The target is a PFL_4709 family integrating conjugative element protein from Comamonadaceae.

Target sequence: MNSFHRRALVSFALLPALIVARQVRAQAAAPILLFKVVSPRDDVVVGIEAAQLGAGATPPVQRLAAMLADKGQLTLWQYASQHGEGGALVQAPLRQVVVFRNELLRIEPYTTPLAIKAPGAAK

Starting nanobody, numbered sequentially along its chain: EVQLVESGGGVVQPGRSLRLSCAASGFTISSYSLHWVRQAPGKGLEWIGNIDRDGSTDYNPSLKSLVTISRDDSTNTLYLQMNSLRAEDTAIYYCARDSNYSGDSRMNMLYWGKGTLVTVSS

Backbone model:
Amino acid sequence: MNSFHRRALVSFALLPALIVARQVRAQAAAPILLFKVVSPRDDVVVGIEAAQLGAGATPPVQRLAAMLADKGQLTLWQYASQHGEGGALVQAPLRQVVVFRNELLRIEPYTTPLAIKAPGAAK
Amino acid sequence: EVQLVESGGGVVQPGRSLRLSCAASGFTISSYSLHWVRQAPGKGLEWIGNIDRDGSTDYNPSLKSLVTISRDDSTNTLYLQMNSLRAEDTAIYYCARDSNYSGDSRMNMLYWGKGTLVTVSS
């Protein structure tokens, strides 16, 4: 999808007035979105690829909540602050957890200054 | 609404001391483990230490002789005392709130402040 129809294009191609939009590629594939799952017992951070939430005008947190409500349960990566290479802190997958739909559960956005690691990138 | 606001940063000469504050709102600070973390220019984030609910502290071994973490429960404020500051202590300093209920030794920092800049320069 990410392609086209940018108007402002600088072409060094001399004679053809063809203009190809130069998009600065935003973040690469499927950024990980993080959320707090808040319950009476505990709060955890979970992550999901943005692509898995689908597109839409509604905020990502609402789309995740709707997805949980629709499916009744979701398997998500729990994230934690961990020491990465060189000892620096990163926010990285800890384990997979199953989040069940529950009237007492809330999903909230989560932000962190830590670099966020994708599942399977641990090596 | 949980908020953490760091303050006390600024420019300071090498060899001096500086105390940073982290004002907490929306929760009682003695109910959670709280952390200090810093990021020097061009580097990753470095854990400084924490203070647990019972007031016990733990520190990054490389910084242990230079820092002290404390809190004032009556003002709901976390502190970082830094001594004998060096140019390499120039960084953005963050406070963060950990989970009460993590089942392992990893940190589960749920809330972060926006940071305060400390510049150590002659």
């Amino acid at each position: 999808m990410n392609s086209f129809h940018r108007r402002a294009l600088v072409s060094f191609a001399l004679l053809p007035a063809l203009i190809v939009a130069r998009q600065v590629r935003a973040q690469a594939a499927a950024p990980i979105l993080l959320f707090k799952v808040v319950s009476p017992r505990d709060d955890v951070v979970v992550g999901i690829e943005a692509a898995q939430l689908g597109a839409g005008a509604t905020p990502p947190v609402q789309r995740l909540a709707a997805m949980l409500a629709d499916k009744g349960q979701l398997t998500l990566w729990q994230y934690a602050s961990q020491h990465g290479e060189g000892g620096a802190l990163v926010q990285a997958p800890l384990r997979q957890v199953v989040v069940f739909r529950n009237e007492l559960l809330r999903i909230e956005p989560y932000t962190t200054p830590l670099a966020i690691k994708a599942p399977g990138a641990a090596k | 609404e949980v908020q953490l606001v760091e303050s006390g940063g600024g420019v300071v000469q090498p060899g001096r001391s500086l105390r940073l504050s982290c004002a907490a709102s929306g929760f009682t600070i003695s109910s959670y483990s709280l952390h200090w973390v810093r990021q020097a220019p061009g580097k990753g984030l470095e854990w400084i230490g924490n203070i647990d609910r019972d007031g016990s502290t733990d520190y990054n071994p490389s910084l242990k002789s230079l820092v002290t973490i404390s809190r004032d429960d009556s003002t709901n404020t976390l502190y970082l005392q830094m001594n004998s500051l060096r140019a390499e202590d120039t960084a953005i300093y963050y406070c963060a709130r950990d989970s009460n209920y993590s089942g392992d030794s990893r940190m589960n920092m749920l809330y972060w402040g926006k940071g305060t800049l400390v510049t150590v320069s002659s």

All structures and binding effects described here, however plausible, are computed predictions rather than measurements.

## Step 1: M107T

The binder's M107, in CDR3, makes a backbone-to-backbone hydrogen bond with target S81. Does M107T disrupt the binder's association with the target?

Result: Yes, predicted association is disrupted, and the starting design remains the parent. No reliable bound arrangement emerges. Threonine branches close to the backbone and may disturb the pairing with target S81.

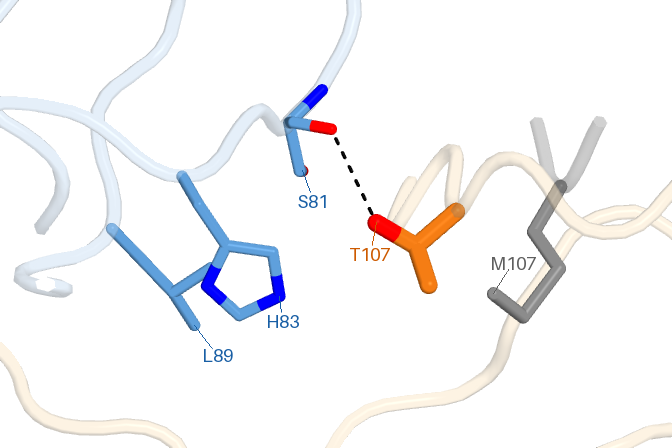
M107T, with the old side chain gray, the new one orange, and target S81, H83 and L89 blue. Each close-up shows one of several predicted models, with close polar atoms joined by dashes; the text follows the consensus of the predictions, so the two can differ.

## Step 2: N108L

Binder N108 hydrogen-bonds to the backbone of target D43. True or false: N108L would cost the binder some of its binding.

Result: True, binding is predicted to weaken. The binder's placement becomes uncertain, plausibly because a leucine side chain cannot supply that hydrogen bond.

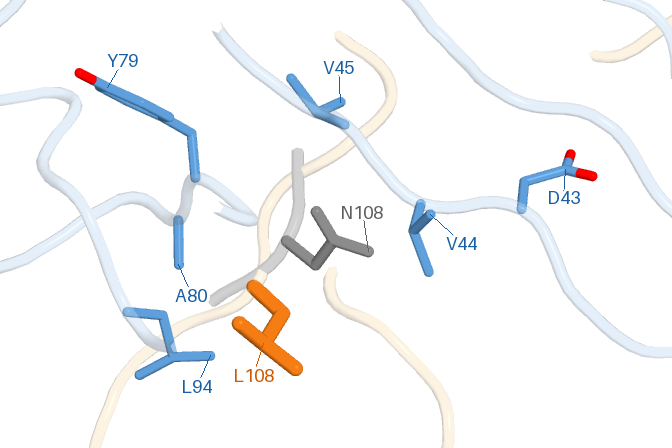
N108L near target D43, V44 and V45.

## Step 3: M109Q

Binder M109 rests against target S81, and its backbone hydrogen-bonds to target Y110. Is M109Q affinity-enhancing, affinity-reducing or neutral?

Result: Affinity-reducing in the prediction, with no dependable model of the complex. A polar amide may be a poor substitute for methionine's nonpolar tip.

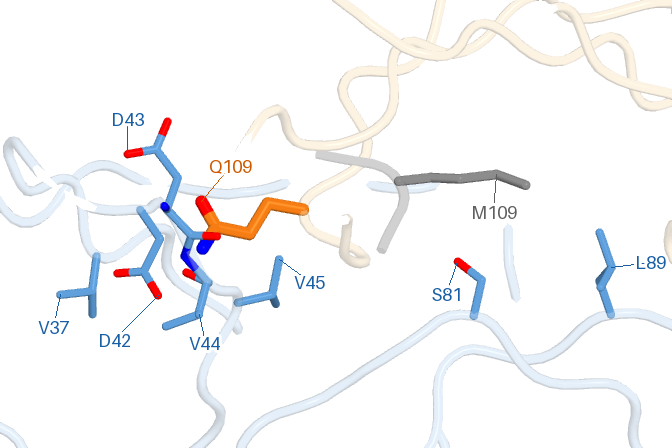
M109Q overlaid on the parent's pose, near target D43, S81 and L89.

## Step 4: M109Y

The same methionine, beside target S81 and Y110, now becomes tyrosine. Briefly: M109Y and binding?

Result: Impairs predicted binding. The variant finds no convincing fit, which suggests that a large, rigid ring is hard to accommodate here.

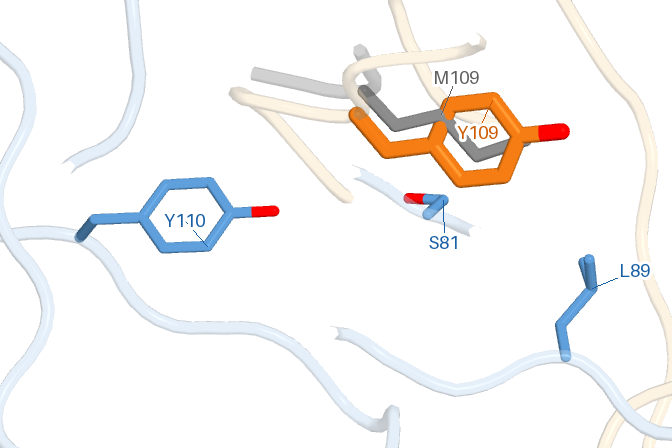
M109Y overlaid on the parent's pose, near target S81, L89 and Y110.

## Step 5: N108G

Glycine replaces binder N108, which bonds to the backbone of target D43. Does N108G disrupt association?

Result: Yes, modelled association suffers, and the pose is unresolved. Glycine and leucine both lack asparagine's amide, so the missing hydrogen bond is a likely common cause.

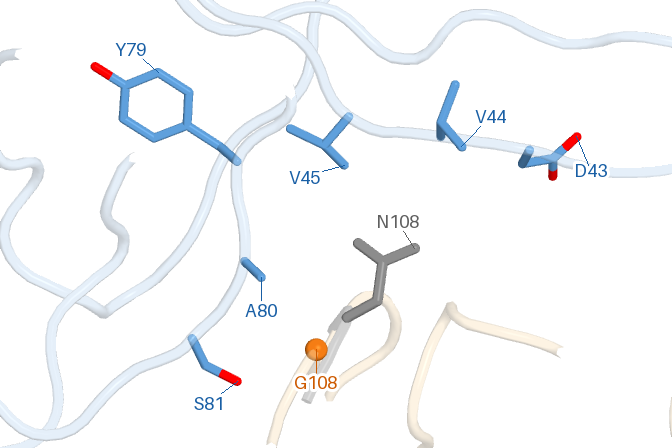
N108G near target D43, V44 and A80.

## Step 6: Y111R

Binder Y111 lies against target K36. True or false: Y111R would cost some binding.

Result: False; predicted binding is about the same, and the parent is kept. The arginine brings a positive charge close to that of target K36. Both side chains are flexible, which may soften the repulsion.

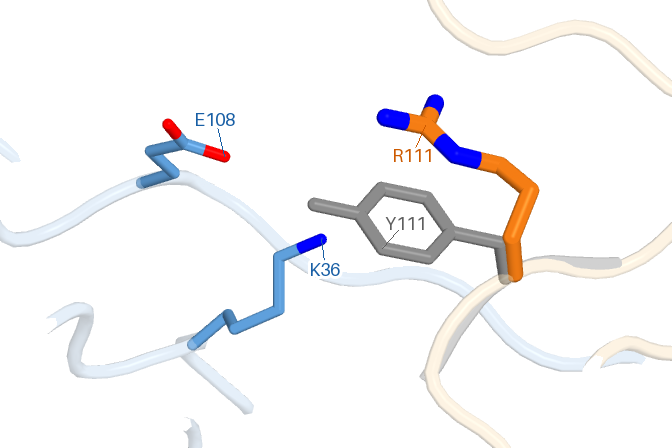
Y111R near target K36 and E108.

## Step 7: M107L

Binder M107 pairs its backbone with that of target S81. How would you classify M107L: affinity-enhancing, affinity-reducing or neutral?

Result: Affinity-reducing, as computed, with no well-defined complex. Leucine keeps the hydrophobic character, so methionine's slender, unbranched shape may be what matters.

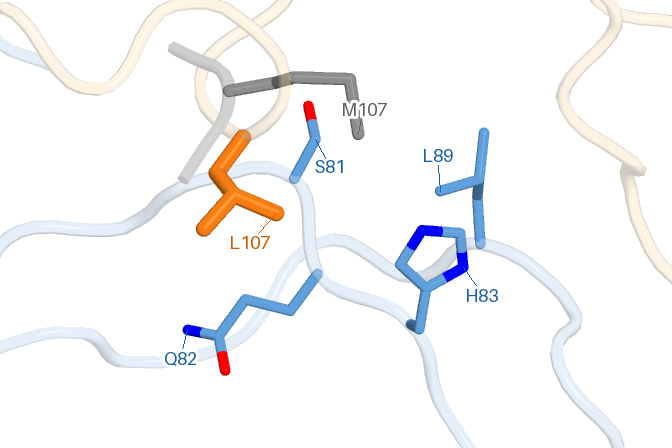
M107L near target S81, H83 and L89.

## Step 8: Y101D

Y101, earlier in the binder's CDR3, touches target D42. In brief, what does Y101D do to binding?

Result: Impairs it in the model, leaving the binder without a clear position. A likely reason is that it trades a packing ring for a negative charge beside an acidic target residue.

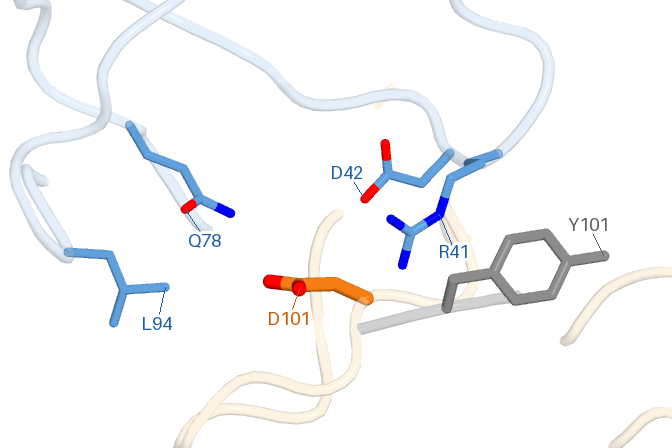
Y101D overlaid on the parent's pose, near target R41 and D42.

## Step 9: L110D

Binder L110 sits against target D43. Does L110D disrupt association?

Result: No, predicted association is essentially unaffected, and the parent stays. Binder D110 touches target K36 and hydrogen-bonds to it through its own backbone, while binder R97 gains a salt bridge with target D43. The new carboxylate also lies near that aspartate, and repulsion may cancel the gains.

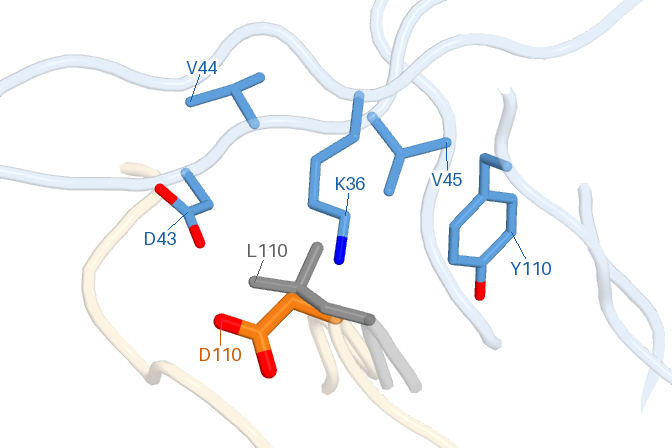
L110D near target K36, D43 and Y110.

## Step 10: L110K

Lysine now replaces the same leucine against target D43. True or false: L110K would cost the binder some binding.

Result: True, some computed binding is lost, and no trustworthy pose remains. An opposite charge is evidently not enough; the long side chain may lack room.

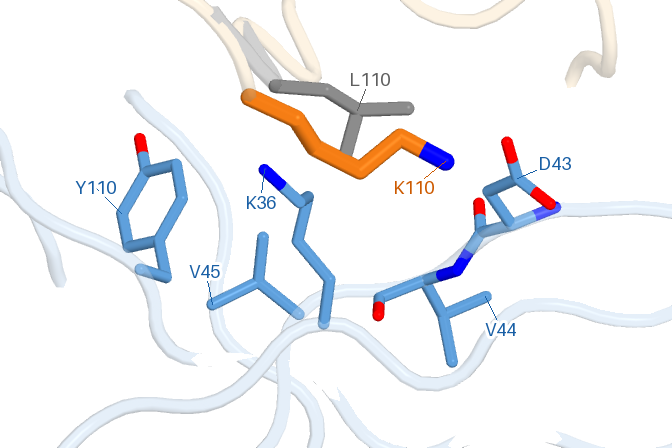
L110K overlaid on the parent's pose, near target K36 and D43.

## Step 11: L110A

Binder L110, in contact with target D43, next becomes alanine. Is L110A affinity-enhancing, affinity-reducing or neutral?

Result: Strongly affinity-enhancing in the prediction, and this variant becomes the parent. Binder A110 touches target K36 and makes a backbone hydrogen bond to it. Target D43 gains a salt bridge with binder R97, plus packing and a hydrogen bond from binder Y111.

A small residue probably lets these neighbors reach the target. Aspartate allows some of the same contacts but brings a repelling charge, whereas leucine and lysine may simply be in the way.

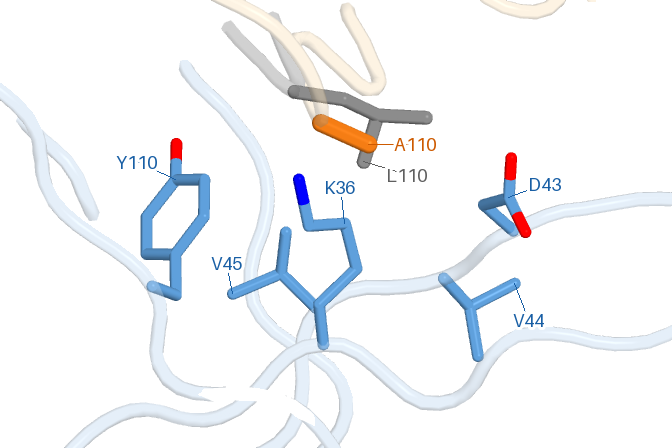
L110A near target K36, D43 and Y110.

## Step 12: M107N

In the new parent, binder M107 both leans on target S81 and pairs with its backbone. Briefly: M107N and binding?

Result: Greatly impairs predicted binding, with no credible docking. Threonine, leucine and asparagine all have the backbone atoms needed for the bond, so methionine's side chain probably helps seat this stretch of the loop.

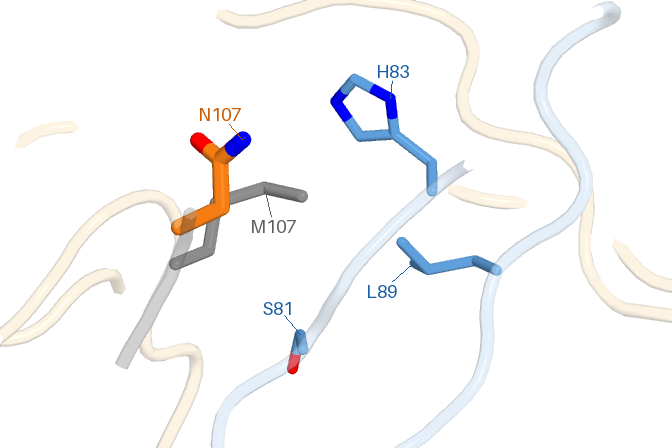
M107N near target S81, H83 and L89.

## Step 13: Y111F

Binder Y111 now contacts target K36 and D43, hydrogen-bonding to the latter. Does Y111F disrupt association?

Result: Yes, modelled association is severely disrupted, and the bound geometry is uncertain. Phenylalanine lacks only the hydroxyl, which points to the bond with target D43. Arginine is tolerated in step 6, but that parent lacks this bond: a residue's importance can depend on its neighbors.

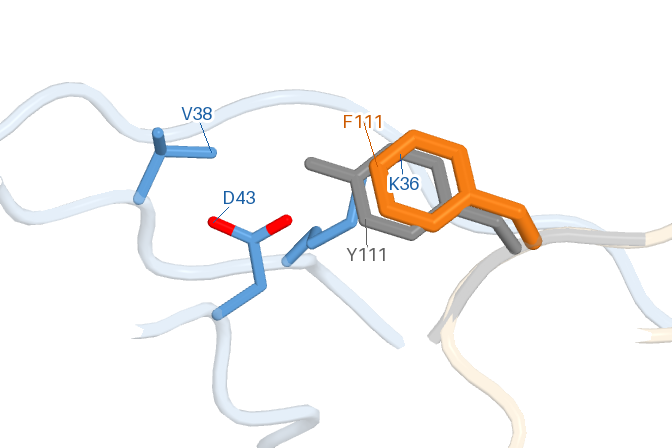
Y111F near target K36, V38 and D43.

## Step 14: D54R

Binder D54, in CDR2, has no consistent contact with the target. True or false: D54R would cost some binding.

Result: False; binding is predicted to be retained, and the parent is unchanged. Arginine makes no lasting contact either, which probably explains why reversing the charge matters so little.

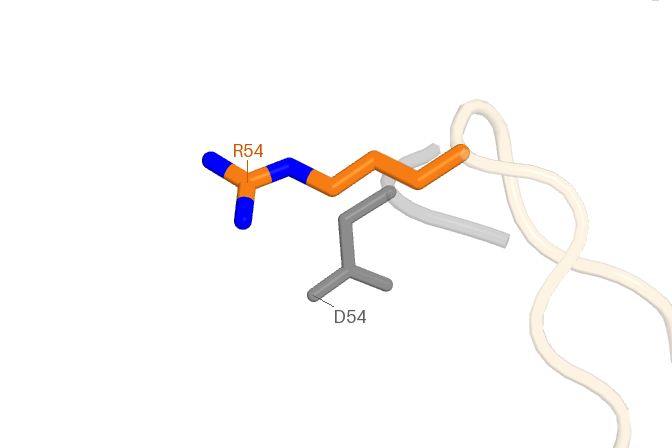
D54R, with no target residue close enough to draw.

## Step 15: R106E

Binder R106 lies along target Q82 and L94. Would you class R106E as affinity-enhancing, affinity-reducing or neutral?

Result: Affinity-enhancing, as computed, so the replacement joins L110A in the parent. Glutamate keeps both contacts and adds target A80. No new salt bridge appears; its shorter length or its charge may suit the site, but the contacts do not settle which.

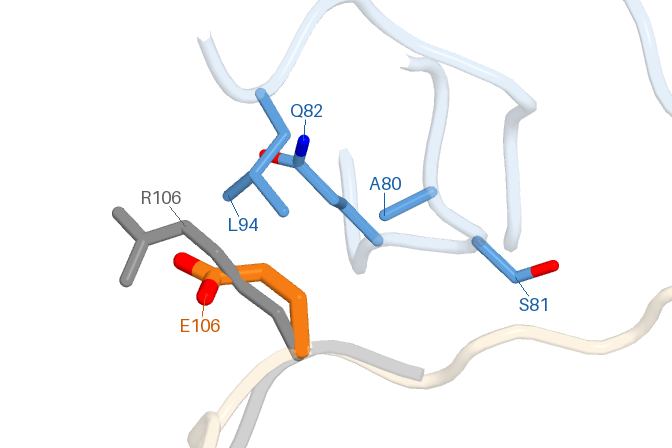
R106E near target A80, Q82 and L94.

## Step 16: M109L

In this parent, binder M109 hydrogen-bonds through its backbone to target Y110. In brief, what does M109L do to binding?

Result: Improves predicted binding, and the replacement is kept. Binder L109 preserves that bond and adds packing and a backbone hydrogen bond with target S81, although binder D104 loses its salt bridge with target R95. A compact nonpolar side chain may seat the loop better than flexible methionine. That would also fit the losses with polar glutamine and bulky tyrosine, though those come from an earlier parent.

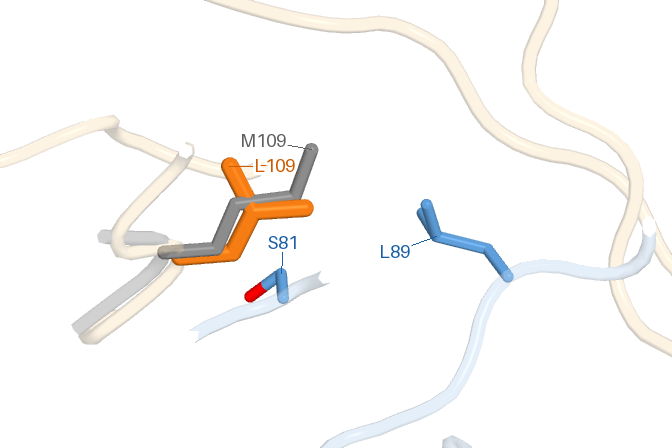
M109L near target S81 and L89.

## What does this target want from a binder?

The best design carries R106E/M109L/L110A. It is predicted to bind far better than the starting nanobody, with a confidently modelled interface.

Final sequence: EVQLVESGGGVVQPGRSLRLSCAASGFTISSYSLHWVRQAPGKGLEWIGNIDRDGSTDYNPSLKSLVTISRDDSTNTLYLQMNSLRAEDTAIYYCARDSNYSGDSEMNLAYWGKGTLVTVSS

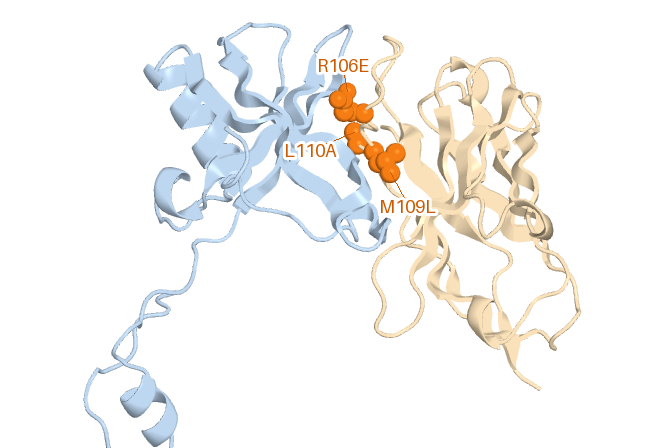
The final complex, with the target pale blue, the binder pale orange and the side chains of R106E/M109L/L110A as orange spheres.

The predictions favor an interface shared between CDR3 and the framework. Binder V37 and L45 meet target L89, and binder W47 meets target H83. Binder L45, Y94 and W112 gather around target P113, with the tryptophan also hydrogen-bonding to target Y110 and T112. No step varies these framework residues, so their tolerance is unknown.

Around target S81, the models prefer unbranched methionine at binder position 107, compact nonpolar leucine at 109, and glutamate over arginine at 106. Around target D43, they favor the binder's N108 amide, Y111 hydroxyl and R97 salt bridge, with a small, uncharged residue at 110 apparently making room for the last two.

On the binder, the predictions argue against branched or short polar side chains at 107, glutamine or tyrosine at 109, long side chains at 110, aspartate at 101, and removing the hydrogen-bonding groups at 108 and 111.